User: The target is a YCII-related domain-containing protein from Mycoplasmatota, possibly just one domain of it: MKTFIYQLKLDPRLYDNHAWTDEGKKAVECHYIRLKEDFEKGIIIHVGRTEDPTYDGFGIVVFNALSIEEAKAYMLDDPAVKGGQMTAKVFPYKQAFHQ

The starting binder is a nanobody: QVQLQESGGGLVQAGGSLRLSCAASGTTLEFYDTGWYRQAPGKERELVASIEFDGSTNYADSVKGRFTISRDNAKNTVYLQMNSLKPEDTAVYYCAVGLPSFYRPRGVYDYWGQGTQVTVSS

Predicted complex (target, then binder):
């Protein structure tokens, strides 16, 4: 197992409240459910998001996978990424300090 | 297909207590912000209390110390415990649910219940 991070950015169009659809809201809900479940299973180490509600804001998912190829597939399967509410980039990641 | 159903309203004497419930279907409240609003005749709808995705709570000054908002994730229900009720608390109470404030400004809600009447007699 190796550690990876993927960074999430909200689609800039969704900073307009009128651009949200019910399908998009459901996709973001499913994204939260998947992350919570995978955290409870031990696949995910940490999930967080900046509290700034501007386009500079971002979320992170720190998780374990066998390879960068598996990590990328995991990121692309995120419901909010599949649905287009968010874009994401995945990187190998080193945890320097953690509790 | 998100539905919010308020209950627990009614007629109560001043100084009494009521507990309002907002039961949700078609969505998981744990991952949303929820607010209670009220609207008295001839007045604008106002925020009474809110509970955020992370459990943080906020209250209008007029209800602080008297009202408590809470969430039961297992029942997918948000509550408003209203103590020391005053005639000024008379209103229709609405629950509202929306995406967490990391995505949108606070106070932006996507789904609303139909409301439950609270009447406080002097």
């Amino acid at each position: 197992m190796k550690t990876f991070i993927y960074q999430l950015k909200l689609d800039p169009r969704l900073y307009d409240n009128h651009a949200w659809t019910d399908e998009g809201k459901k996709a973001v809900e499913c994204h939260y459910i998947r992350l919570k479940e995978d955290f409870e299973k031990g696949i995910i180490i940490h999930v967080g998001r900046t509290e700034d509600p501007t386009y500079d804001g971002f979320g992170i998912v720190v998780f374990n996978a066998l390879s960068i190829e598996e990590a990328k597939a995991y990121m692309l399967d995120d419901p909010a990424v599949k649905g287009g509410q968010m874009t994401a980039k995945v990187f190998p990641y080193k945890q320097a300090f953690h509790q | 297909q998100v539905q919010l159903q308020e209950s627990g309203g009614g007629l109560v004497q001043a100084g009494g207590s009521l507990r309002l419930s907002c039961a949700a279907s078609g969505t998981t409240l744990e991952f949303y912000d929820t607010g209670w609003y009220r609207q008295a005749p001839g007045k604008e709808r106002e925020l009474v209390a809110s509970i955020e995705f992370d459990g943080s709570t906020n209250y209008a000054d007029s209800v602080k110390g008297r009202f408590t908002i809470s969430r039961d994730n297992a029942k997918n229900t948000v509550y408003l415990q209203m103590n020391s009720l005053k005639p000024e608390d008379t209103a229709v109470y609405y629950c509202a649910v929306g995406l967490p404030s990391f995505y949108r400004p606070r106070g932006v809600y996507d789904y609303w219940g139909q409301g439950t009447q609270v009447t406080v007699s002097s």

Where do they meet?

Model: Numbering runs sequentially along each chain, without an antibody scheme. The binder's CDR1 and CDR2 lie against a helical stretch of the target bearing Glu29, Tyr32 and Lys36. CDR3 reaches the target's helical Asp22, Lys25 and Val28, loop residue Trp20, and strand residues Leu10, Arg49 and Met86. Every structure and outcome here is computed, with nothing measured.

User: Call the best design so far the parent. What do the binder mutations L99Y and Y103W do?

Model: They are predicted to be very harmful. In the parent's CDR3, Leu99 rests against target Trp20 and Lys25, while Tyr103 nestles among target Leu10, Val28, Arg49 and Met86. The variant has no reliable placement. Crowding is plausible, though either enlargement could be responsible.

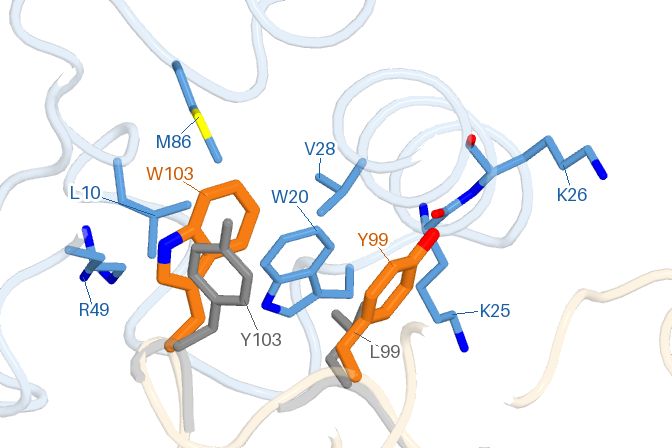
L99Y and Y103W laid onto the parent's pose near target Trp20, Lys25, Val28 and Met86, with old side chains gray, new ones orange and target residues blue. In every panel, a dashed line is a polar contact in that particular model; the discussion ignores those that don't recur across predictions.

User: And P100S with Y111F?

Model: This step is predicted to be harmful. Position 100 makes no lasting contact either way. Binder Tyr111 hydrogen-bonds to target Asp22 and touches Lys25, whereas phenylalanine keeps neither contact. The missing hydroxyl may matter, but so may losing proline's stiffness.

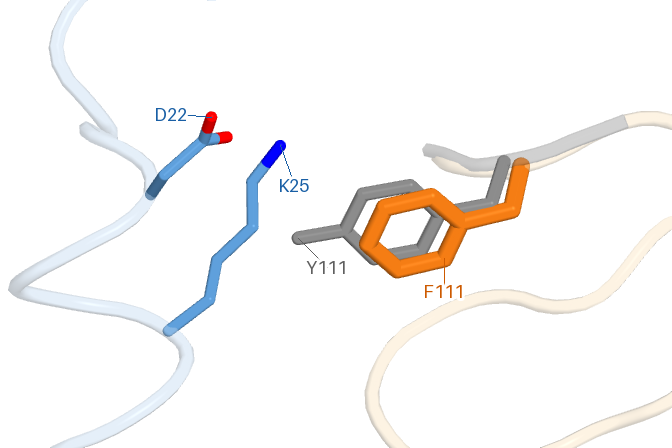
Y111F beside target Asp22 and Lys25.

User: What about L99P and Y103A?

Model: The pair is predicted to be harmful. Binder Ala103 only grazes the pocket that tyrosine fills, and Pro99 leaves target Trp20 and Lys25 for Asn17. The binder moves, and its new contacts apparently cannot replace the lost hydrophobic packing.

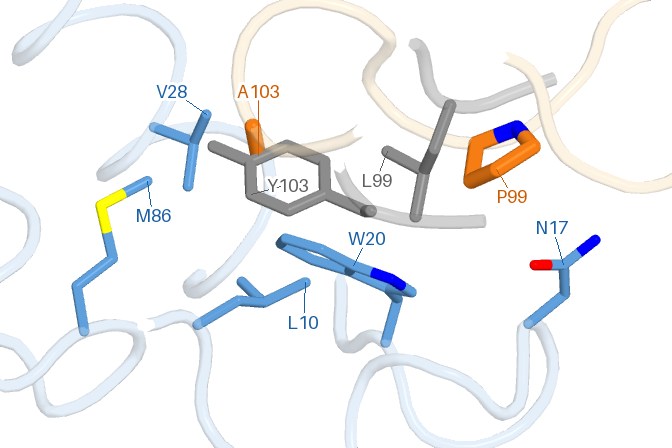
L99P and Y103A, with the old binder laid onto the new pose, near target Asn17, Trp20, Val28 and Met86.

User: S101A alone?

Model: That is predicted to be harmless, with no real change. Binder Ser101 only brushes target Pro53, and alanine makes no lasting contact, so the hydroxyl seems dispensable. The parent stays.

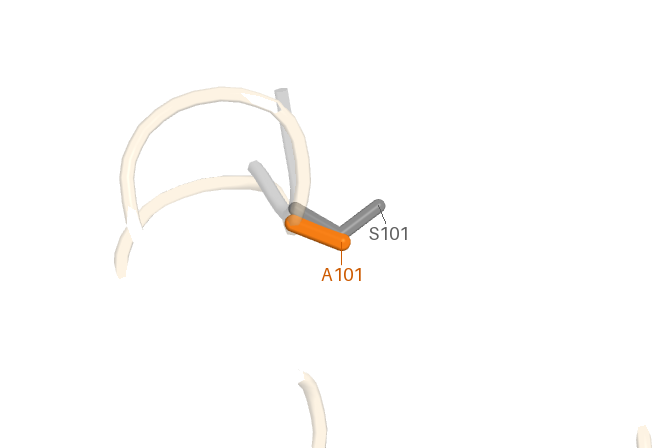
S101A, with no target residue near enough to draw.

User: How does Y103W fare with R104T?

Model: Together they are predicted to be very harmful. Binder Trp103 keeps target Arg49 and Met86 but trades Leu10 and Val28 for Leu8, His31 and Gly59, and the binder shifts. Thr104 touches target Trp20, as arginine does. The larger ring may fit only by displacing the loop, though its effect is not isolated.

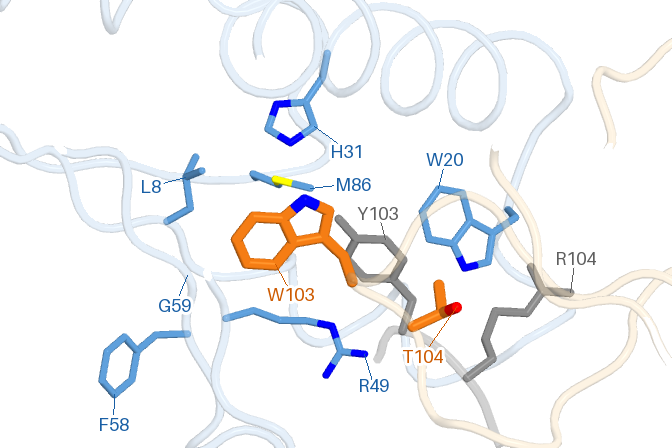
Y103W and R104T near target Leu8, Trp20, His31, Arg49 and Met86.

User: What does Y32W do in CDR1?

Model: It is predicted to be helpful, and this variant becomes the parent. Binder Tyr32 touches and hydrogen-bonds to target Glu29, while tryptophan lies against target Lys25. A broad ring suits lysine's long carbon chain, which may outweigh losing the backbone hydrogen bond from binder Phe102 to target Arg49.

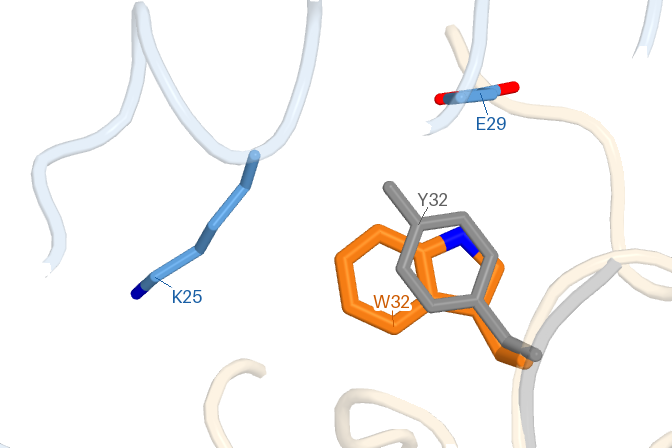
Y32W beside target Lys25 and Glu29.

User: Next, T28N and L99F?

Model: This combination is predicted to be very harmful. The parent's Thr28 makes a backbone hydrogen bond to target Glu29, and its Leu99 fits against target Trp20 and Lys25. The variant finds no dependable pose. An aromatic ring may be awkward at 99, but both such variants carry a second mutation.

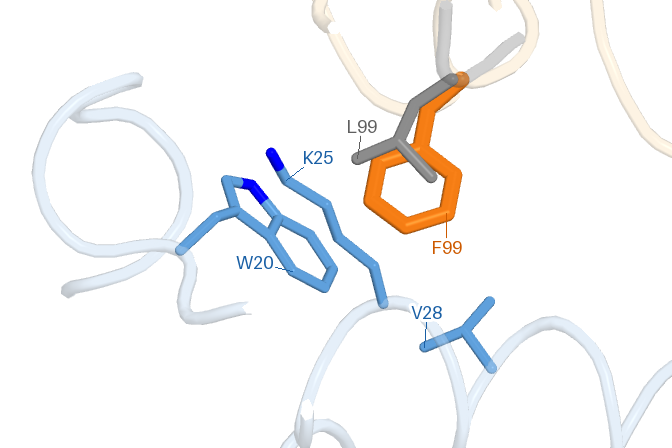
L99F near target Trp20, Lys25 and Val28.

User: G26A with F102L?

Model: These are predicted to be harmful. Binder Ala26 gains a backbone hydrogen bond to target Lys26, and Leu102 still touches target Arg49, so the contacts do not explain the decline. Possibly a flat ring suits arginine's flat charged group better.

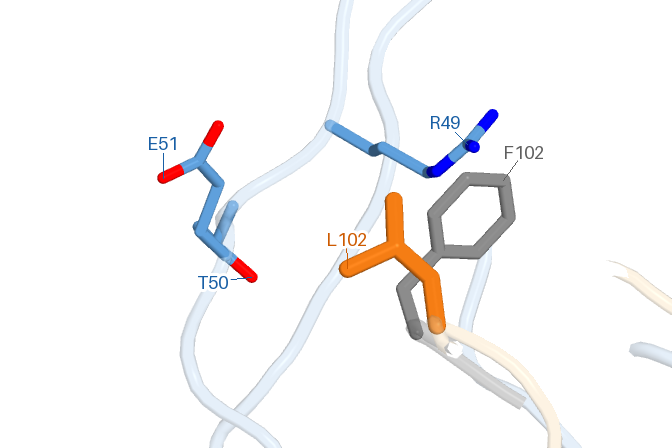
F102L beside target Arg49, Thr50 and Glu51.

User: What comes of T27R and V108T?

Model: The step is predicted to be helpful, and both mutations carry forward. Binder Thr27 hydrogen-bonds to target Glu29. The longer arginine bonds to the backbone of target Asp22 and lies along Lys26 and Glu29, despite sharing the lysine's charge. Position 108 only skims target Asn17 either way. Arginine's reach is the likelier explanation, though neither mutation appears alone.

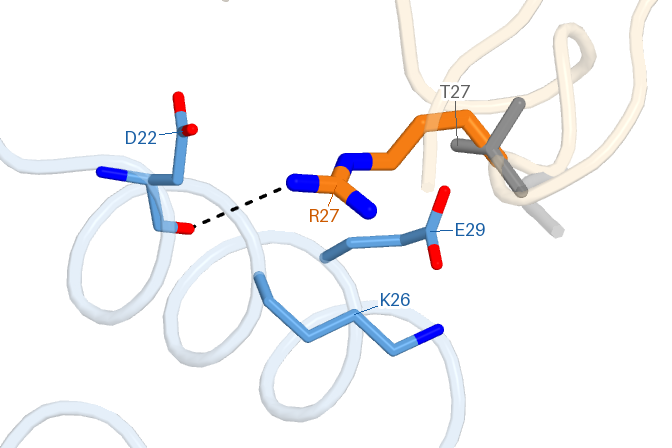
T27R among target Asp22, Lys26 and Glu29.

User: And L99D with F102L?

Model: They are predicted to be very harmful. In the parent, Leu99 contacts target Trp20, Lys25 and Val28, and Phe102 covers target Arg49. No trustworthy pose emerges for the variant. Burying aspartate in that largely hydrophobic patch is probably costly, and F102L may add to the damage.

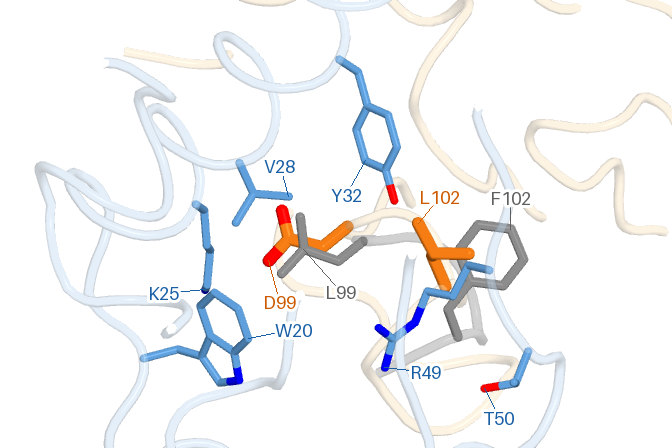
L99D and F102L laid onto the parent's pose near target Trp20, Lys25, Val28 and Arg49.

User: R104Y by itself?

Model: Even alone, it is predicted to be very harmful. Binder Arg104 lightly touches target Asn17, Trp20 and Pro53. Tyrosine presses against the first two, but binder Phe53 loses target Tyr32 and binder Tyr103 loses target Arg49. The local gain seems to cost more valuable packing elsewhere.

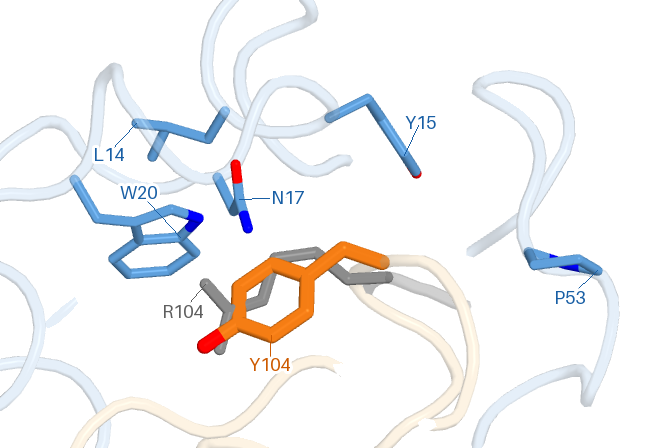
R104Y near target Asn17, Trp20 and Pro53.

User: What about E30W and W32Q?

Model: That pair is predicted to be very harmful. Binder Trp30 touches target Ile33 but gives up glutamate's salt bridge to target Lys36. Gln32 loses the tryptophan's contact with target Lys25 and the hydrogen bond it makes to Glu29 in this parent. Binder Arg27 and Thr28 lose hydrogen bonds too, suggesting a broadly unsettled CDR1.

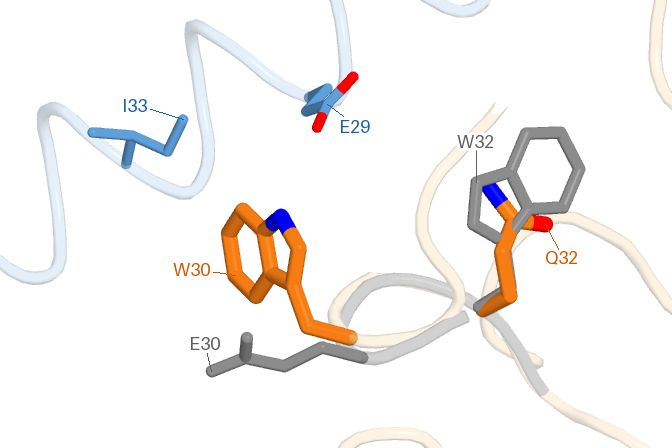
E30W and W32Q, with the old binder laid onto the new pose, near target Glu29 and Ile33.

User: And the conservative mutations E30D and F53Y?

Model: They too are predicted to be very harmful. Binder Asp30 keeps the salt bridge to target Lys36 and adds contact with target Tyr32, but Tyr53 in CDR2 leaves that ring and merely brushes target Glu51. The binder shifts, and its Arg27 loses target Asp22 and Lys26. Either the shorter acid or the added hydroxyl could drive the movement.

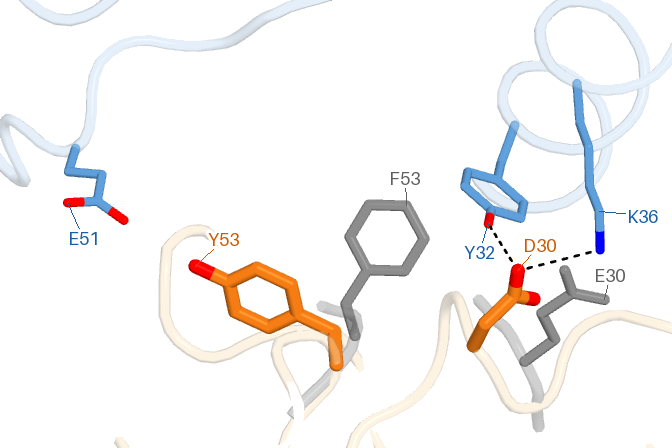
E30D and F53Y near target Tyr32, Lys36 and Glu51.

User: How about F102M?

Model: This mutation is predicted to be harmful. Methionine still touches target Arg49, but neighbouring binder Tyr103 no longer does. As with leucine, a nonaromatic side chain keeps the contact yet may support the loop less well than phenylalanine.

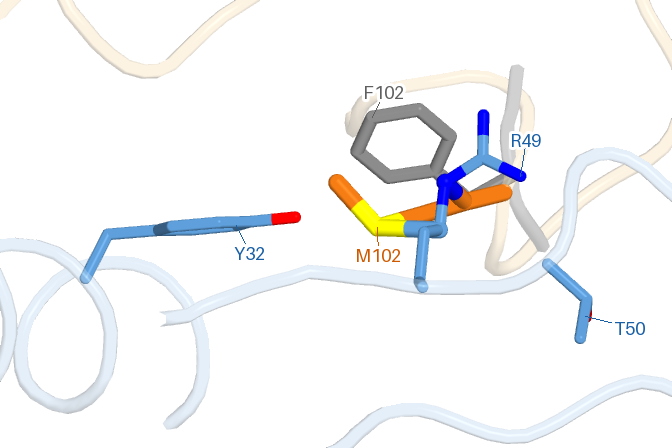
F102M near target Tyr32, Arg49 and Thr50.

User: T28K with T108N?

Model: These are predicted to be helpful, giving a new parent. Binder Lys28 keeps the backbone hydrogen bond to target Glu29 and adds packing against Ile33. Asn108 turns threonine's faint contact with target Asn17 into a hydrogen bond, and binder Arg104 also bonds there. Either or both could underlie the gain.

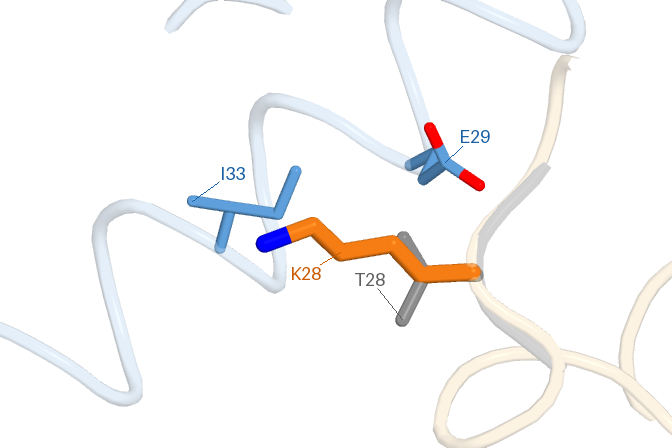
T28K beside target Glu29 and Ile33.

User: What do F31E and R104N do?

Model: They are predicted to be very harmful. The parent's Phe31 sits against target Tyr32, Ile33 and Lys36, and its Arg104 hydrogen-bonds to target Asn17. The variant cannot be placed reliably. Glutamate probably suits the hydrophobic surface poorly, while asparagine lacks arginine's reach.

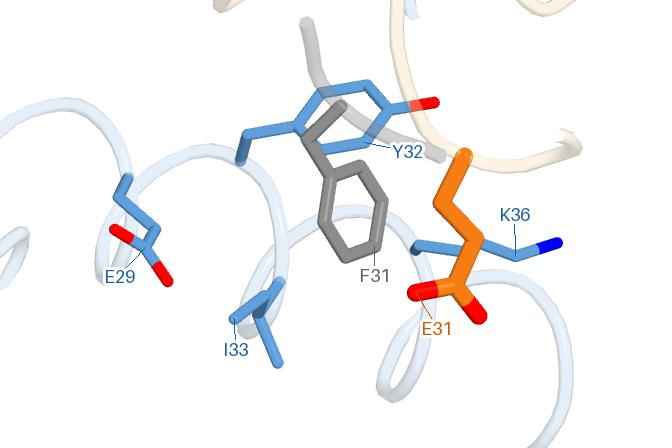
F31E near target Glu29, Tyr32, Ile33 and Lys36.

User: And Y103Q with D110Q?

Model: This step is predicted to be very harmful. The binder adopts another pose, with Gln103 out of the tyrosine's pocket and beside target Asp52, Gly57 and Phe58. Gln110 touches target Trp20, abandoning aspartate's salt bridge to target Lys25. Removing both a hydrophobic anchor and a charge pair plausibly frees the binder to move.

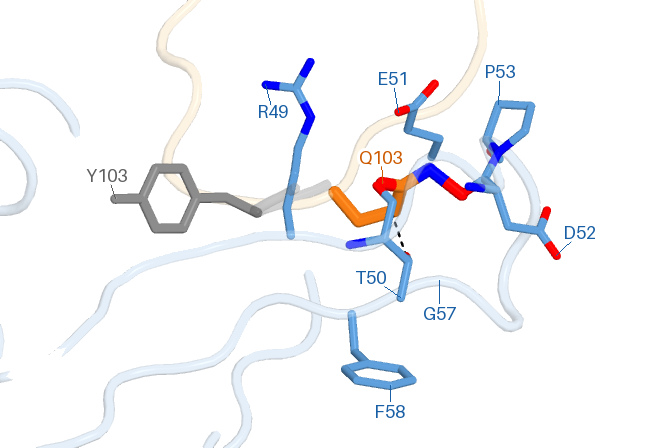
Y103Q, with the old binder laid onto the new pose, near target Asp52, Gly57 and Phe58.

User: What about E30D and W32E?

Model: The two are predicted to be very harmful. The parent's Glu30 pairs with target Lys36, and its Trp32 contacts target Lys25 and Glu29. No convincing pose remains. Glu32 might be repelled by target Glu29, though E30D could also contribute.

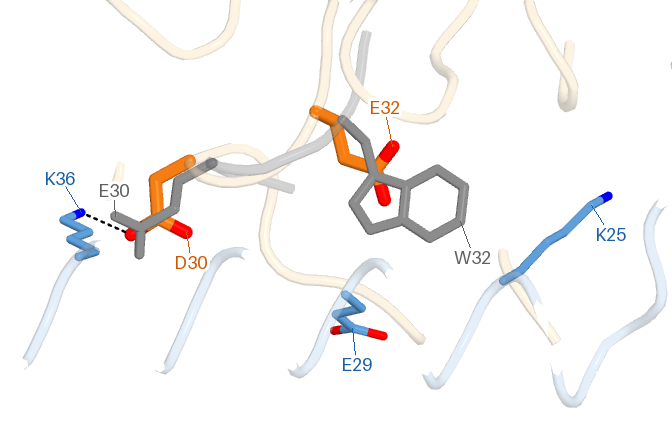
E30D and W32E near target Lys25, Glu29 and Lys36.

User: Which design is best overall, and what does this target want?

Model: The best carries T27R, T28K, Y32W and V108N, the last by way of threonine. It is predicted to be far better than the start, with a confidently modelled interface.

Its sequence is: QVQLQESGGGLVQAGGSLRLSCAASGRKLEFWDTGWYRQAPGKERELVASIEFDGSTNYADSVKGRFTISRDNAKNTVYLQMNSLKPEDTAVYYCAVGLPSFYRPRGNYDYWGQGTQVTVSS

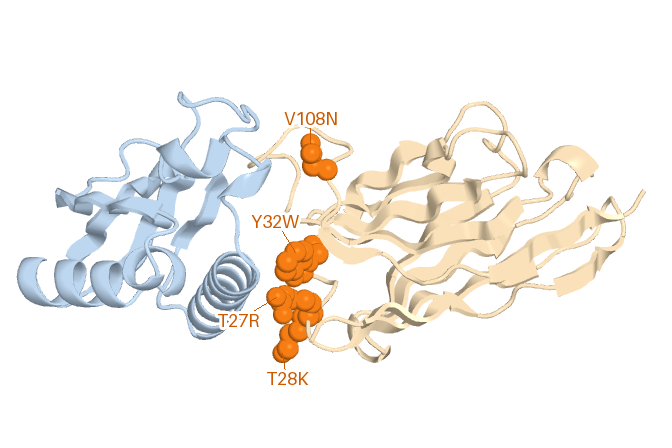
The whole final complex, target pale blue and binder pale orange, with side chains that differ from the start as orange spheres.

The predictions favor a hydrophobic core: binder Tyr103 among target Leu10, Val28, Tyr32, Arg49 and Met86, Leu99 against target Trp20, Lys25 and Val28, and Phe102 over target Arg49. Along the helix, they favor aromatics, with binder Phe31 and Phe53 on target Tyr32 and binder Trp32 across target Lys25 and Glu29.

Around that core, they favor long basic side chains at binder 27 and 28, acids at binder Glu30 and Asp110 facing target Lys36 and Lys25, and hydrogen bonds from binder Tyr111 to target Asp22 and from binder Arg104 and Asn108 to target Asn17.

They disfavor tyrosine at binder 104 and methionine at 102. With less certainty, because those mutations come in pairs, they also disfavor resizing 99 or 103, putting acids at 31, 32 or 99, and shortening Glu30.